# Reshaping a minibinder for a GreA/GreB family protein

Our target was a Rhodospirillales protein containing the C-terminal domain of the GreA/GreB transcription elongation factors. Its binding site consisted mostly of loops, with an acidic patch beside a tryptophan-bearing surface.

Target sequence: MSRAFVREPDGSEPPEPPAERPVPPGPNPVTPEGLARIEAALAALRALEAPDPLQRRDLHYWQQRRASAQPTPPPEGSAVGFGSWVTVAGLGPAPRRLRIVGEDEADPAAGLIGWRAPLAVALEGAEAGDEVEGPGGRPVTVLGVRNGAAD

Starting binder, 75 residues: RRRRRRRRARTPAGRRRERRFLLARFRRRLLARFGPEVAAEAGRQLAEASETYDDAELERLFRRLFDAYERKKNA

A model of the two together, with the target as the first chain:
């Protein structure tokens, strides 16, 4: 009964340590709303006096996200790019309004699609009237594009 | 349907559409590797060149820009 081996249970006897939270590699473009969300998450975690291991993991994540965040305005023309609002047909029974956003702001249920997601990739460069390949190979039609420069 | 799509691709409007998507793909690759400032600047150069360059010339320009930024990033 070798006990040195049993000493390993120190790492496994309490609840499992929090899963690592990978930091997405590469550039981190953000909308103004996305930047505000990152800053709020970071500020909340920095206010903790004795963060637990899960909170420390998340603090590291948000520190990295804030450090890499690059405010990225939408394109000046009429084509879809980062930060564009896009109205599409073909994702469901009614037209949907989407926005291409940073990875931390993504919320598909709310129409906020991450800039690396396949639909965002397919939409980039499209203008109103264009058709692109959507989920499952189904056509998605761009009905309208709103870029900040046009306001 | 499929015929109309092929005809649009062979028309001036269809070629402009294809060019727009090509430029968007170049810009996206620059963004993914070098971030938004590089993507905006190099993207402008590619868009300006696209008024007179064909697709092969644009691809060569993109490659040269990409490699130049890669060297600066690694320097």
């Amino acid at each position: 009964m070798s006990r040195a081996f049993v000493r390993e249970p120190d790492g496994s006897e309490p609840p499992e340590p929090p899963a690592e939270r990978p930091v997405p590699p590469g550039p981190n473009p953000v909308t103004p709303e996305g930047l505000a969300r990152i800053e709020a998450a970071l500020a909340a975690l920095r206010a903790l006096e004795a963060p637990d291991p899960l909170q420390r993991r998340d603090l590291h994540y948000w520190q990295q996200r804030r450090a890499s965040a690059q405010p990225t305005p939408p394109p000046e023309g009429s084509a879809v790019g980062f930060g564009s609002w896009v109205t599409v047909a073909g994702l469901g029974p009614a037209p949907r309004r989407l926005r291409i956003v940073g990875e931390d702001e993504a919320d598909p249920a709310a129409g906020l699609i991450g800039w690396r997601a396949p639909l965002a990739v397919a939409l980039e460069g499209a203008e109103a009237g264009d058709e692109v390949e959507g989920p499952g190979g189904r056509p998605v039609t761009v009905l309208g594009v709103r870029n900040g420069a046009a306001d | 349907r499929r015929r109309r799509r092929r005809r649009r691709a062979r028309t001036p409007a269809g070629r402009r559409r294809e060019r727009r998507f090509l430029l968007a793909r170049f810009r996206r690759r620059l963004l993914a590797r070098f971030g938004p400032e590089v993507a905006a600047e190099a993207g402008r150069q590619l868009a300006e060149a696209s008024e007179t360059y064909d697709d092969a010339e644009l691809e060569r320009l993109f490659r040269r820009l990409f490699d130049a930024y890669e060297r600066k990033k690694n320097a």

All the structures here were modeled, and every effect on binding is an estimate that no experiment has tested.

The binder's second helix supplied most of the starting interface. Its R17 and R20 formed salt bridges with target D130, and R20 also paired with target E127. Binder F21 lay across the target loop around G125. Further along, binder R28, L31 and A32 gathered around target W115, while P36, in the third helix, rested against target Q70 and T72.

## Trial 1: R8→D and A32→E

The binder with R8→D and A32→E was predicted to bind more avidly than the starting design. Position 8, in the first helix, had no lasting target contact either way. Glutamate 32 lay against target W115 as alanine had, perhaps offering the ring more surface, while binder A24 lost contact with target E124. Neither change could be credited alone, and both were carried forward.

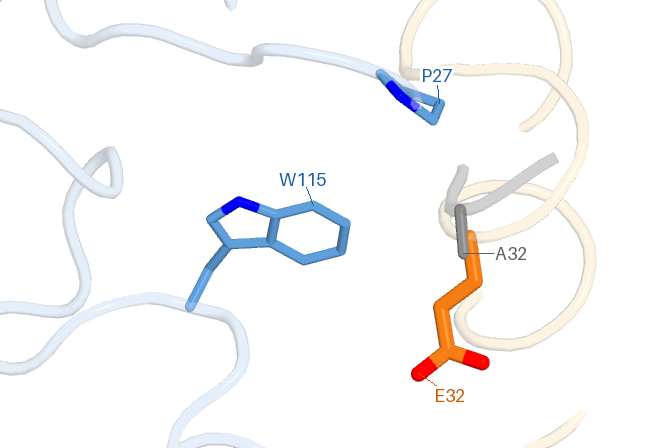
A32→E near target P27 and W115, with the old side chain gray, the new one orange and target residues blue. These views use one predicted model apiece and draw its polar contacts as dashes; some don't hold up in repeat predictions, and the text doesn't count them.

## Trial 2: R17→Y, L31→K and E32→D

In the model, R17→Y, L31→K and E32→D appeared to leave the binder far worse at binding than the best design so far. No reliable pose emerged. Tyrosine could not reproduce the salt bridge to target D130, and positions 31 and 32, both formerly against target W115, became charged and shorter, respectively. Any of these might have mattered.

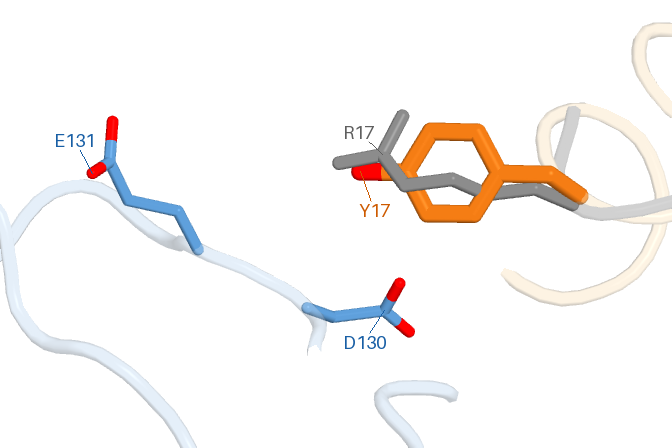
R17→Y overlaid on the earlier pose, beside target D130 and E131.

## Trial 3: L31→K, F34→I and P36→N

The model suggested that L31→K, F34→I and P36→N left affinity far lower than before. The binder could not be placed with confidence. Its L31 had touched target W115, its P36 had met target Q70 and T72, and its F34 had only grazed target P27. Making two nonpolar contact residues polar plausibly undermined this end of the interface.

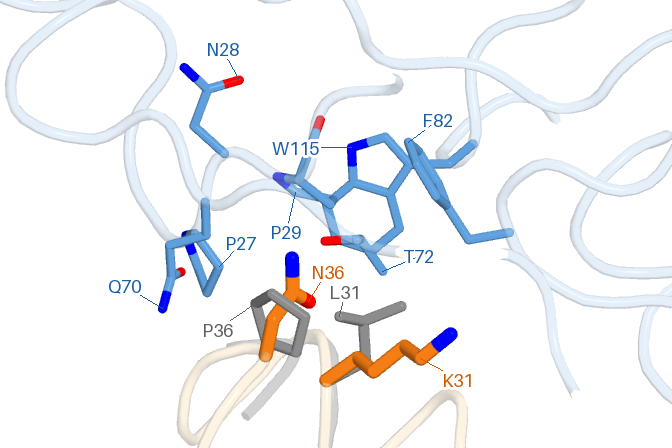
P36→N and L31→K overlaid on the earlier pose, near target P29, Q70, T72 and W115.

## Trial 4: P12→A and G14→A

With P12→A and G14→A made, recognition of the target was expected to deteriorate sharply. Both residues sat early in the second helix without a steady hold on the target, so contacts did not explain why the pose became uncertain. Proline and glycine have unusual backbone preferences, and either may have helped shape the start of the helix.

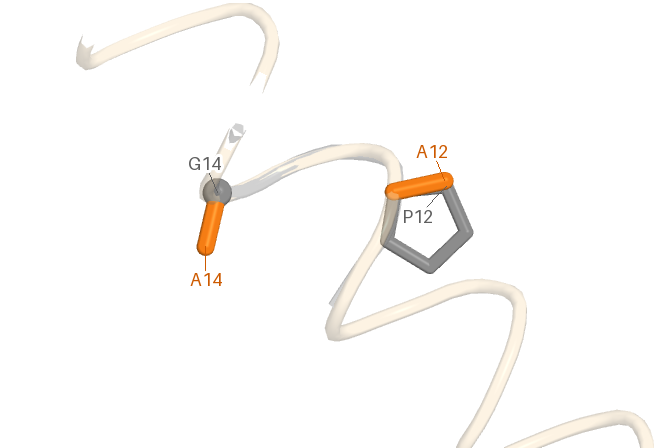
P12→A and G14→A overlaid on the earlier pose, with no target residue close enough to draw.

## Trial 5: F21→V and P36→V

With F21→V and P36→V, computed binding came out much weaker than for the best design so far. There was no dependable pose. The ring of binder F21 had covered target G125, A126 and D130, a span probably too broad for valine. Replacing P36 might also have disturbed the fit against target Q70 and T72.

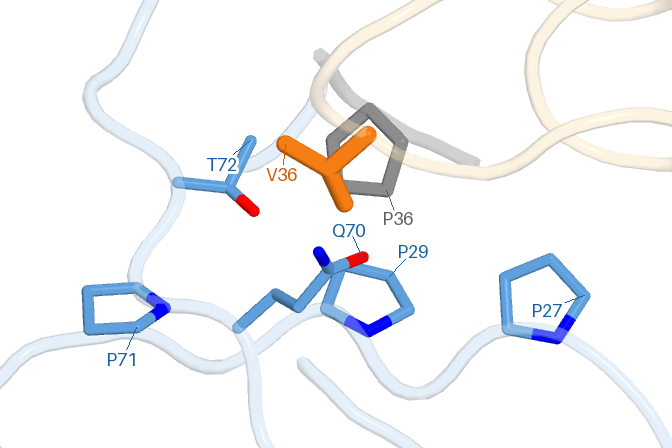
P36→V near target P27, P29, Q70, P71 and T72.

## Trial 6: F21→R and V38→I

F21→R and V38→I likely disfavored complex formation, and by a wide margin. The model settled on no convincing arrangement. Binder V38, in the third helix, had made no regular target contact, so suspicion fell on position 21, where a flexible, charged chain replaced the ring lying over target G125 and A126.

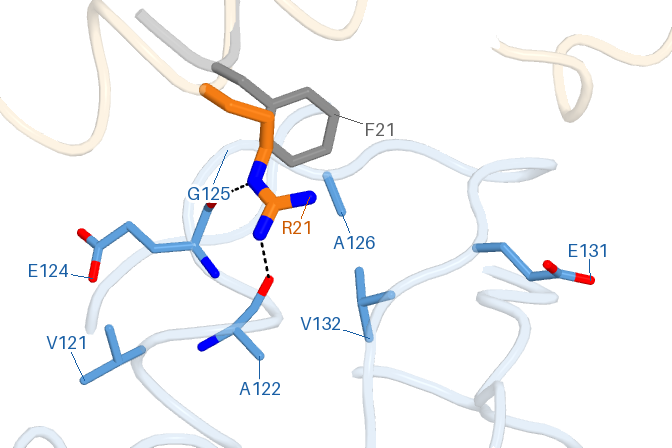
F21→R near target A122, E124, G125, A126 and V132.

## Trial 7: R28→I and E37→T

The binder with R28→I and E37→T was predicted to bind far less avidly than the best design so far. Its placement was uncertain. Binder R28 had touched target W115 and V121, hydrogen-bonded to the W115 backbone and formed a salt bridge with target E124. Isoleucine could supply neither polar interaction, a plausible cause given that binder E37 had no stable target partner.

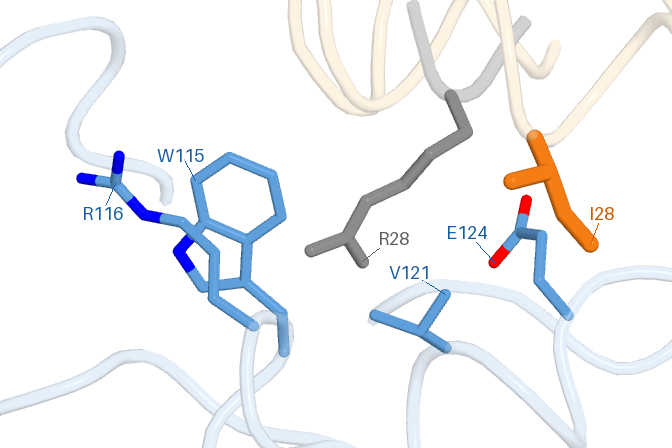
R28→I among target W115, R116, V121 and E124.

## Trial 8: R28→H, L30→F and L31→M

In the model, R28→H, L30→F and L31→M appeared to leave the binder better at binding the target. Histidine gave up arginine's salt bridge and backbone bond, but stayed against target W115 and hydrogen-bonded to target E124. Flexible methionine reached target P29 as well as W115, while position 30 remained off the interface.

Elsewhere, binder R17 settled against target D130, binder A24 regained target E124, and binder R25 hydrogen-bonded to the backbone of target V121. This suggested a closer fit along the helix, though no change was isolated. All three joined the best design so far.

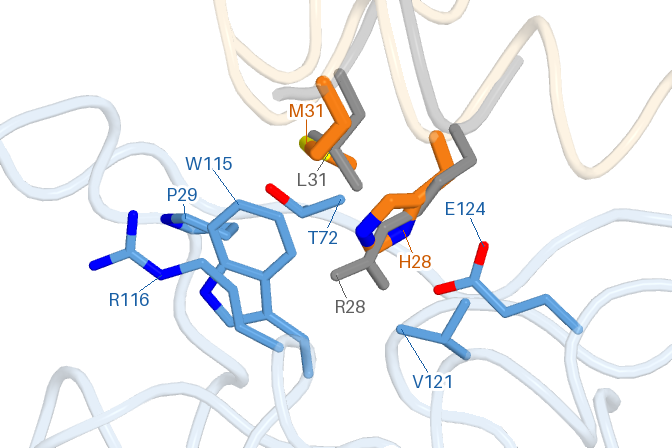
R28→H and L31→M near target P29, W115, V121 and E124.

## Trial 9: R20→Y, F21→R and G35→I

The model suggested that R20→Y, F21→R and G35→I left affinity much lower than before. No trustworthy pose remained. The changes removed both the charge that paired with target E127 and D130 and the ring that covered the neighboring target loop. They also added bulk to a binder loop where glycine had just brushed target P27 and Q70.

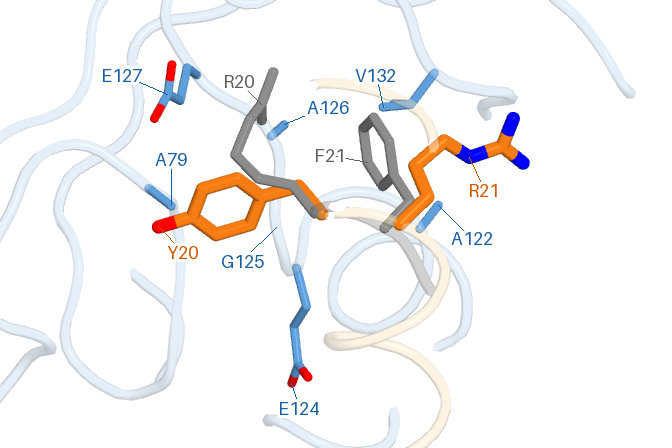
R20→Y and F21→R overlaid on the earlier pose, near target E124, G125, A126 and E127.

## Trial 10: R17→Y, A24→L and P36→L

After R17→Y, A24→L and P36→L, recognition was expected to deteriorate greatly. The binder's position was unresolved. Tyrosine again removed a charged partner for target D130. The larger leucines may have crowded target E124 from position 24, or target Q70 and T72 from position 36.

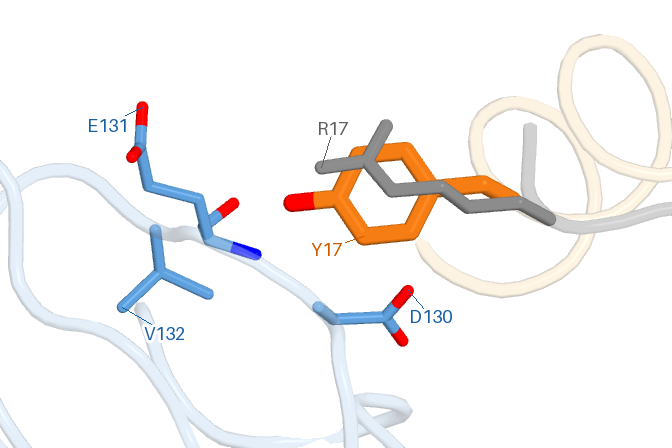
R17→Y overlaid on the earlier pose, beside target D130, E131 and V132.

## Trial 11: R20→L and H28→R

With R20→L and H28→R, modeled binding came out far weaker than for the best design so far. No pose was convincing. Arginine at 28 had been compatible with earlier complexes, making R20→L the likelier cause. A leucine side chain could neither pair with target E127 and D130 nor hydrogen-bond to the backbone of target G125.

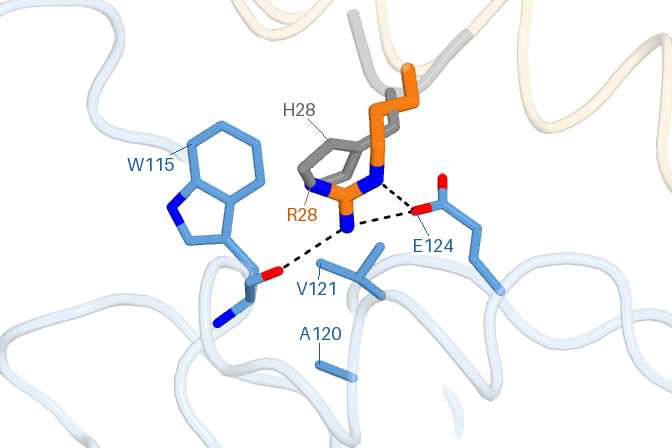
H28→R near target W115, A120, V121 and E124.

## Trial 12: F21→R, H28→R and Y69→F

F21→R, H28→R and Y69→F likely disfavored complex formation. Arginine 21 hydrogen-bonded to the backbone of target A122 and E124 but lost the ring's contacts with target D130 and V132. Arginine 28 recovered its salt bridge to target E124, and position 69, in the fourth helix, stayed off the interface. Binder R5 picked up target E131, while binder R25 lost its bond to target V121. The new interactions apparently did not repay the losses.

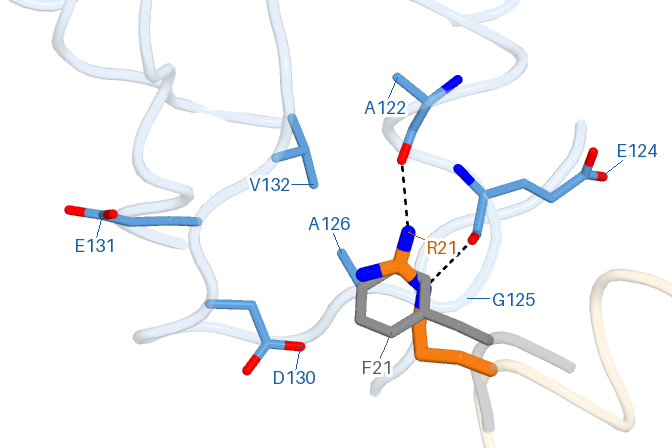
F21→R among target A122, E124, G125, D130 and V132.

## Trial 13: F21→R, E32→A and R44→P

The binder with F21→R, E32→A and R44→P was expected to bind less avidly than the best design so far. Arginine 21 made the same backbone bonds, but its packing shrank to target G125. Alanine 32 still touched target W115. Position 44 had no persistent target contact, although proline there could have strained the third helix.

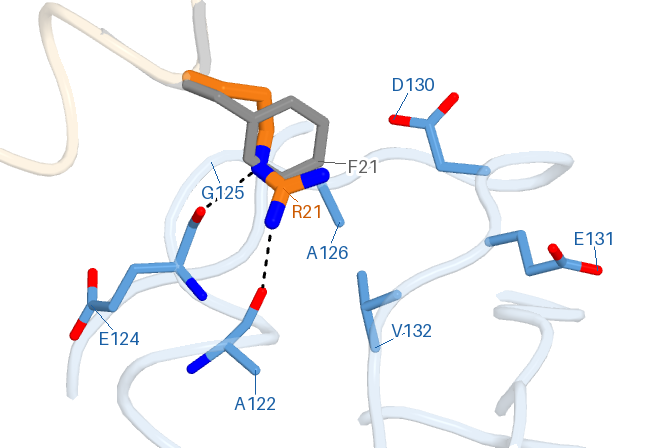
F21→R beside target A122, E124, G125 and A126.

## Trial 14: R17→Q and R20→A

In the model, R17→Q and R20→A appeared to leave the binder much worse at binding. The arginines had paired with the target's acidic patch and hydrogen-bonded to its backbone at E131 and G125. Neither neutral replacement held a steady contact, and the binder adopted a different pose, suggesting that the pair had helped position the helix.

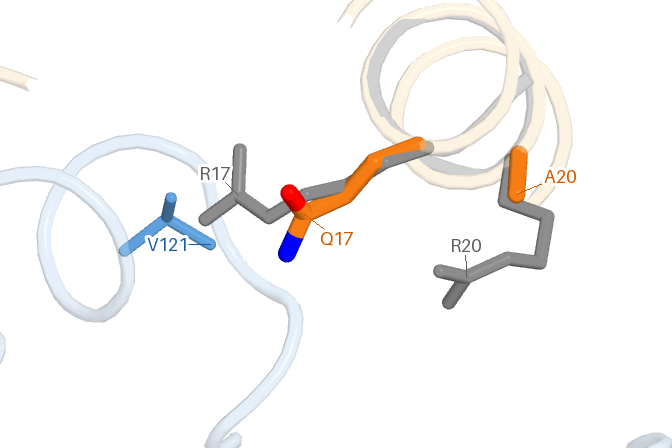
R20→A and R17→Q with target V121, the old binder overlaid on the new pose.

## Trial 15: R4→K and R19→L

The model suggested that R4→K and R19→L left affinity higher than before. Neither position, in the first and second helices respectively, engaged the target steadily before or after, so contacts offered no explanation. Leucine may have eased charge repulsion within an arginine-rich helix. Both changes were carried forward.

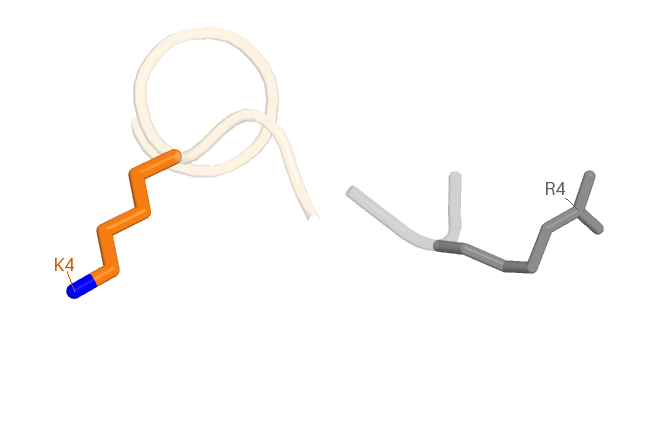
R4→K with the old binder overlaid on the new pose and no target residue close enough to draw.

## Trial 16: P12→A and E32→A

With P12→A and E32→A made, recognition was predicted to deteriorate relative to the best design so far. Position 12 stayed off the interface, and position 32 kept touching target W115, so the contacts left the decline unexplained. An altered helix start or a smaller surface against the tryptophan could have contributed.

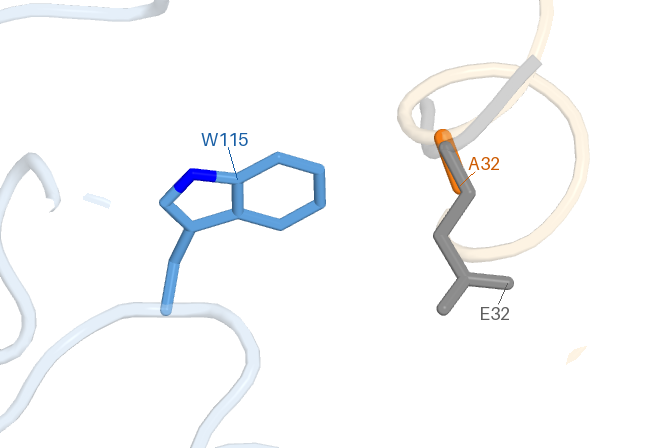
E32→A beside target W115.

## Trial 17: R20→T and M31→W

With R20→T and M31→W, computed binding came out far weaker than for the best design so far. The model found no reliable placement. Threonine lacked the reach and charge to pair with target E127 and D130, and tryptophan may have been too bulky for methionine's place against target P29 and W115.

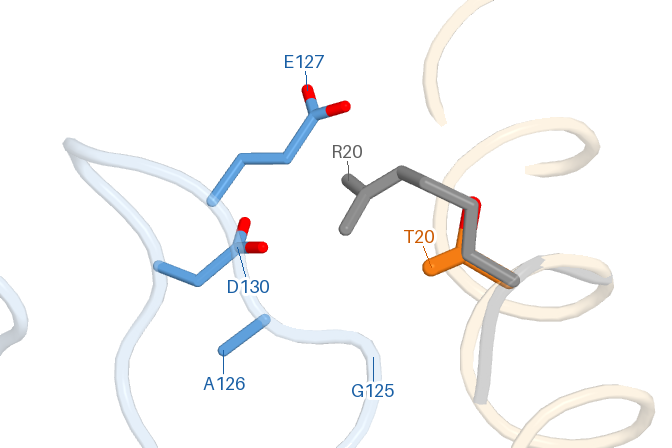
R20→T overlaid on the earlier pose, near target G125, A126, E127 and D130.

## The final design

The best design overall came from trial 15 and was predicted to bind far better than the start, with a confidently modeled interface. It carried R4→K, R8→D, R19→L, R28→H, L30→F, L31→M and A32→E.

Final sequence: RRRKRRRDARTPAGRRRELRFLLARFRHRFMERFGPEVAAEAGRQLAEASETYDDAELERLFRRLFDAYERKKNA

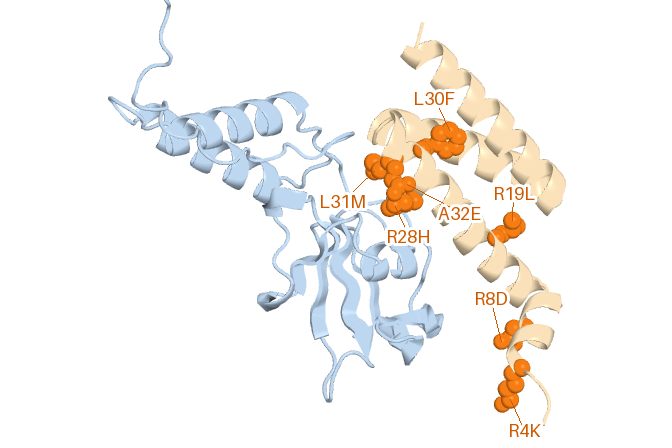
The final complex, with the target pale blue, the binder pale orange and side chains that differ from the start as orange spheres.

## What this target wants from a binder

The predictions favored a helix matched to successive patches of the target. At the acidic end, they favored arginines at binder positions 17 and 20, long and positive enough to reach target D130 and E127 while bonding to nearby backbone. In the middle, they favored phenylalanine at 21 across target G125, A126, D130 and V132, with a small alanine at 24 against target E124.

Around target W115, the preferred combination was histidine at 28, able to pack while hydrogen-bonding to target E124, flexible and nonpolar methionine at 31, and glutamate at 32. A compact proline at 36 completed the interface against target Q70 and T72.

The predictions disfavored designs that neutralized 17 or 20, replaced the ring at 21 with valine or arginine, put isoleucine at 28, put lysine or tryptophan at 31, or replaced the proline at 12 or 36. Because the changes always came in groups, each single-position preference remained an inference. Changes away from the interface also moved predicted binding in both directions, so the residues supporting the binding helix deserve attention too.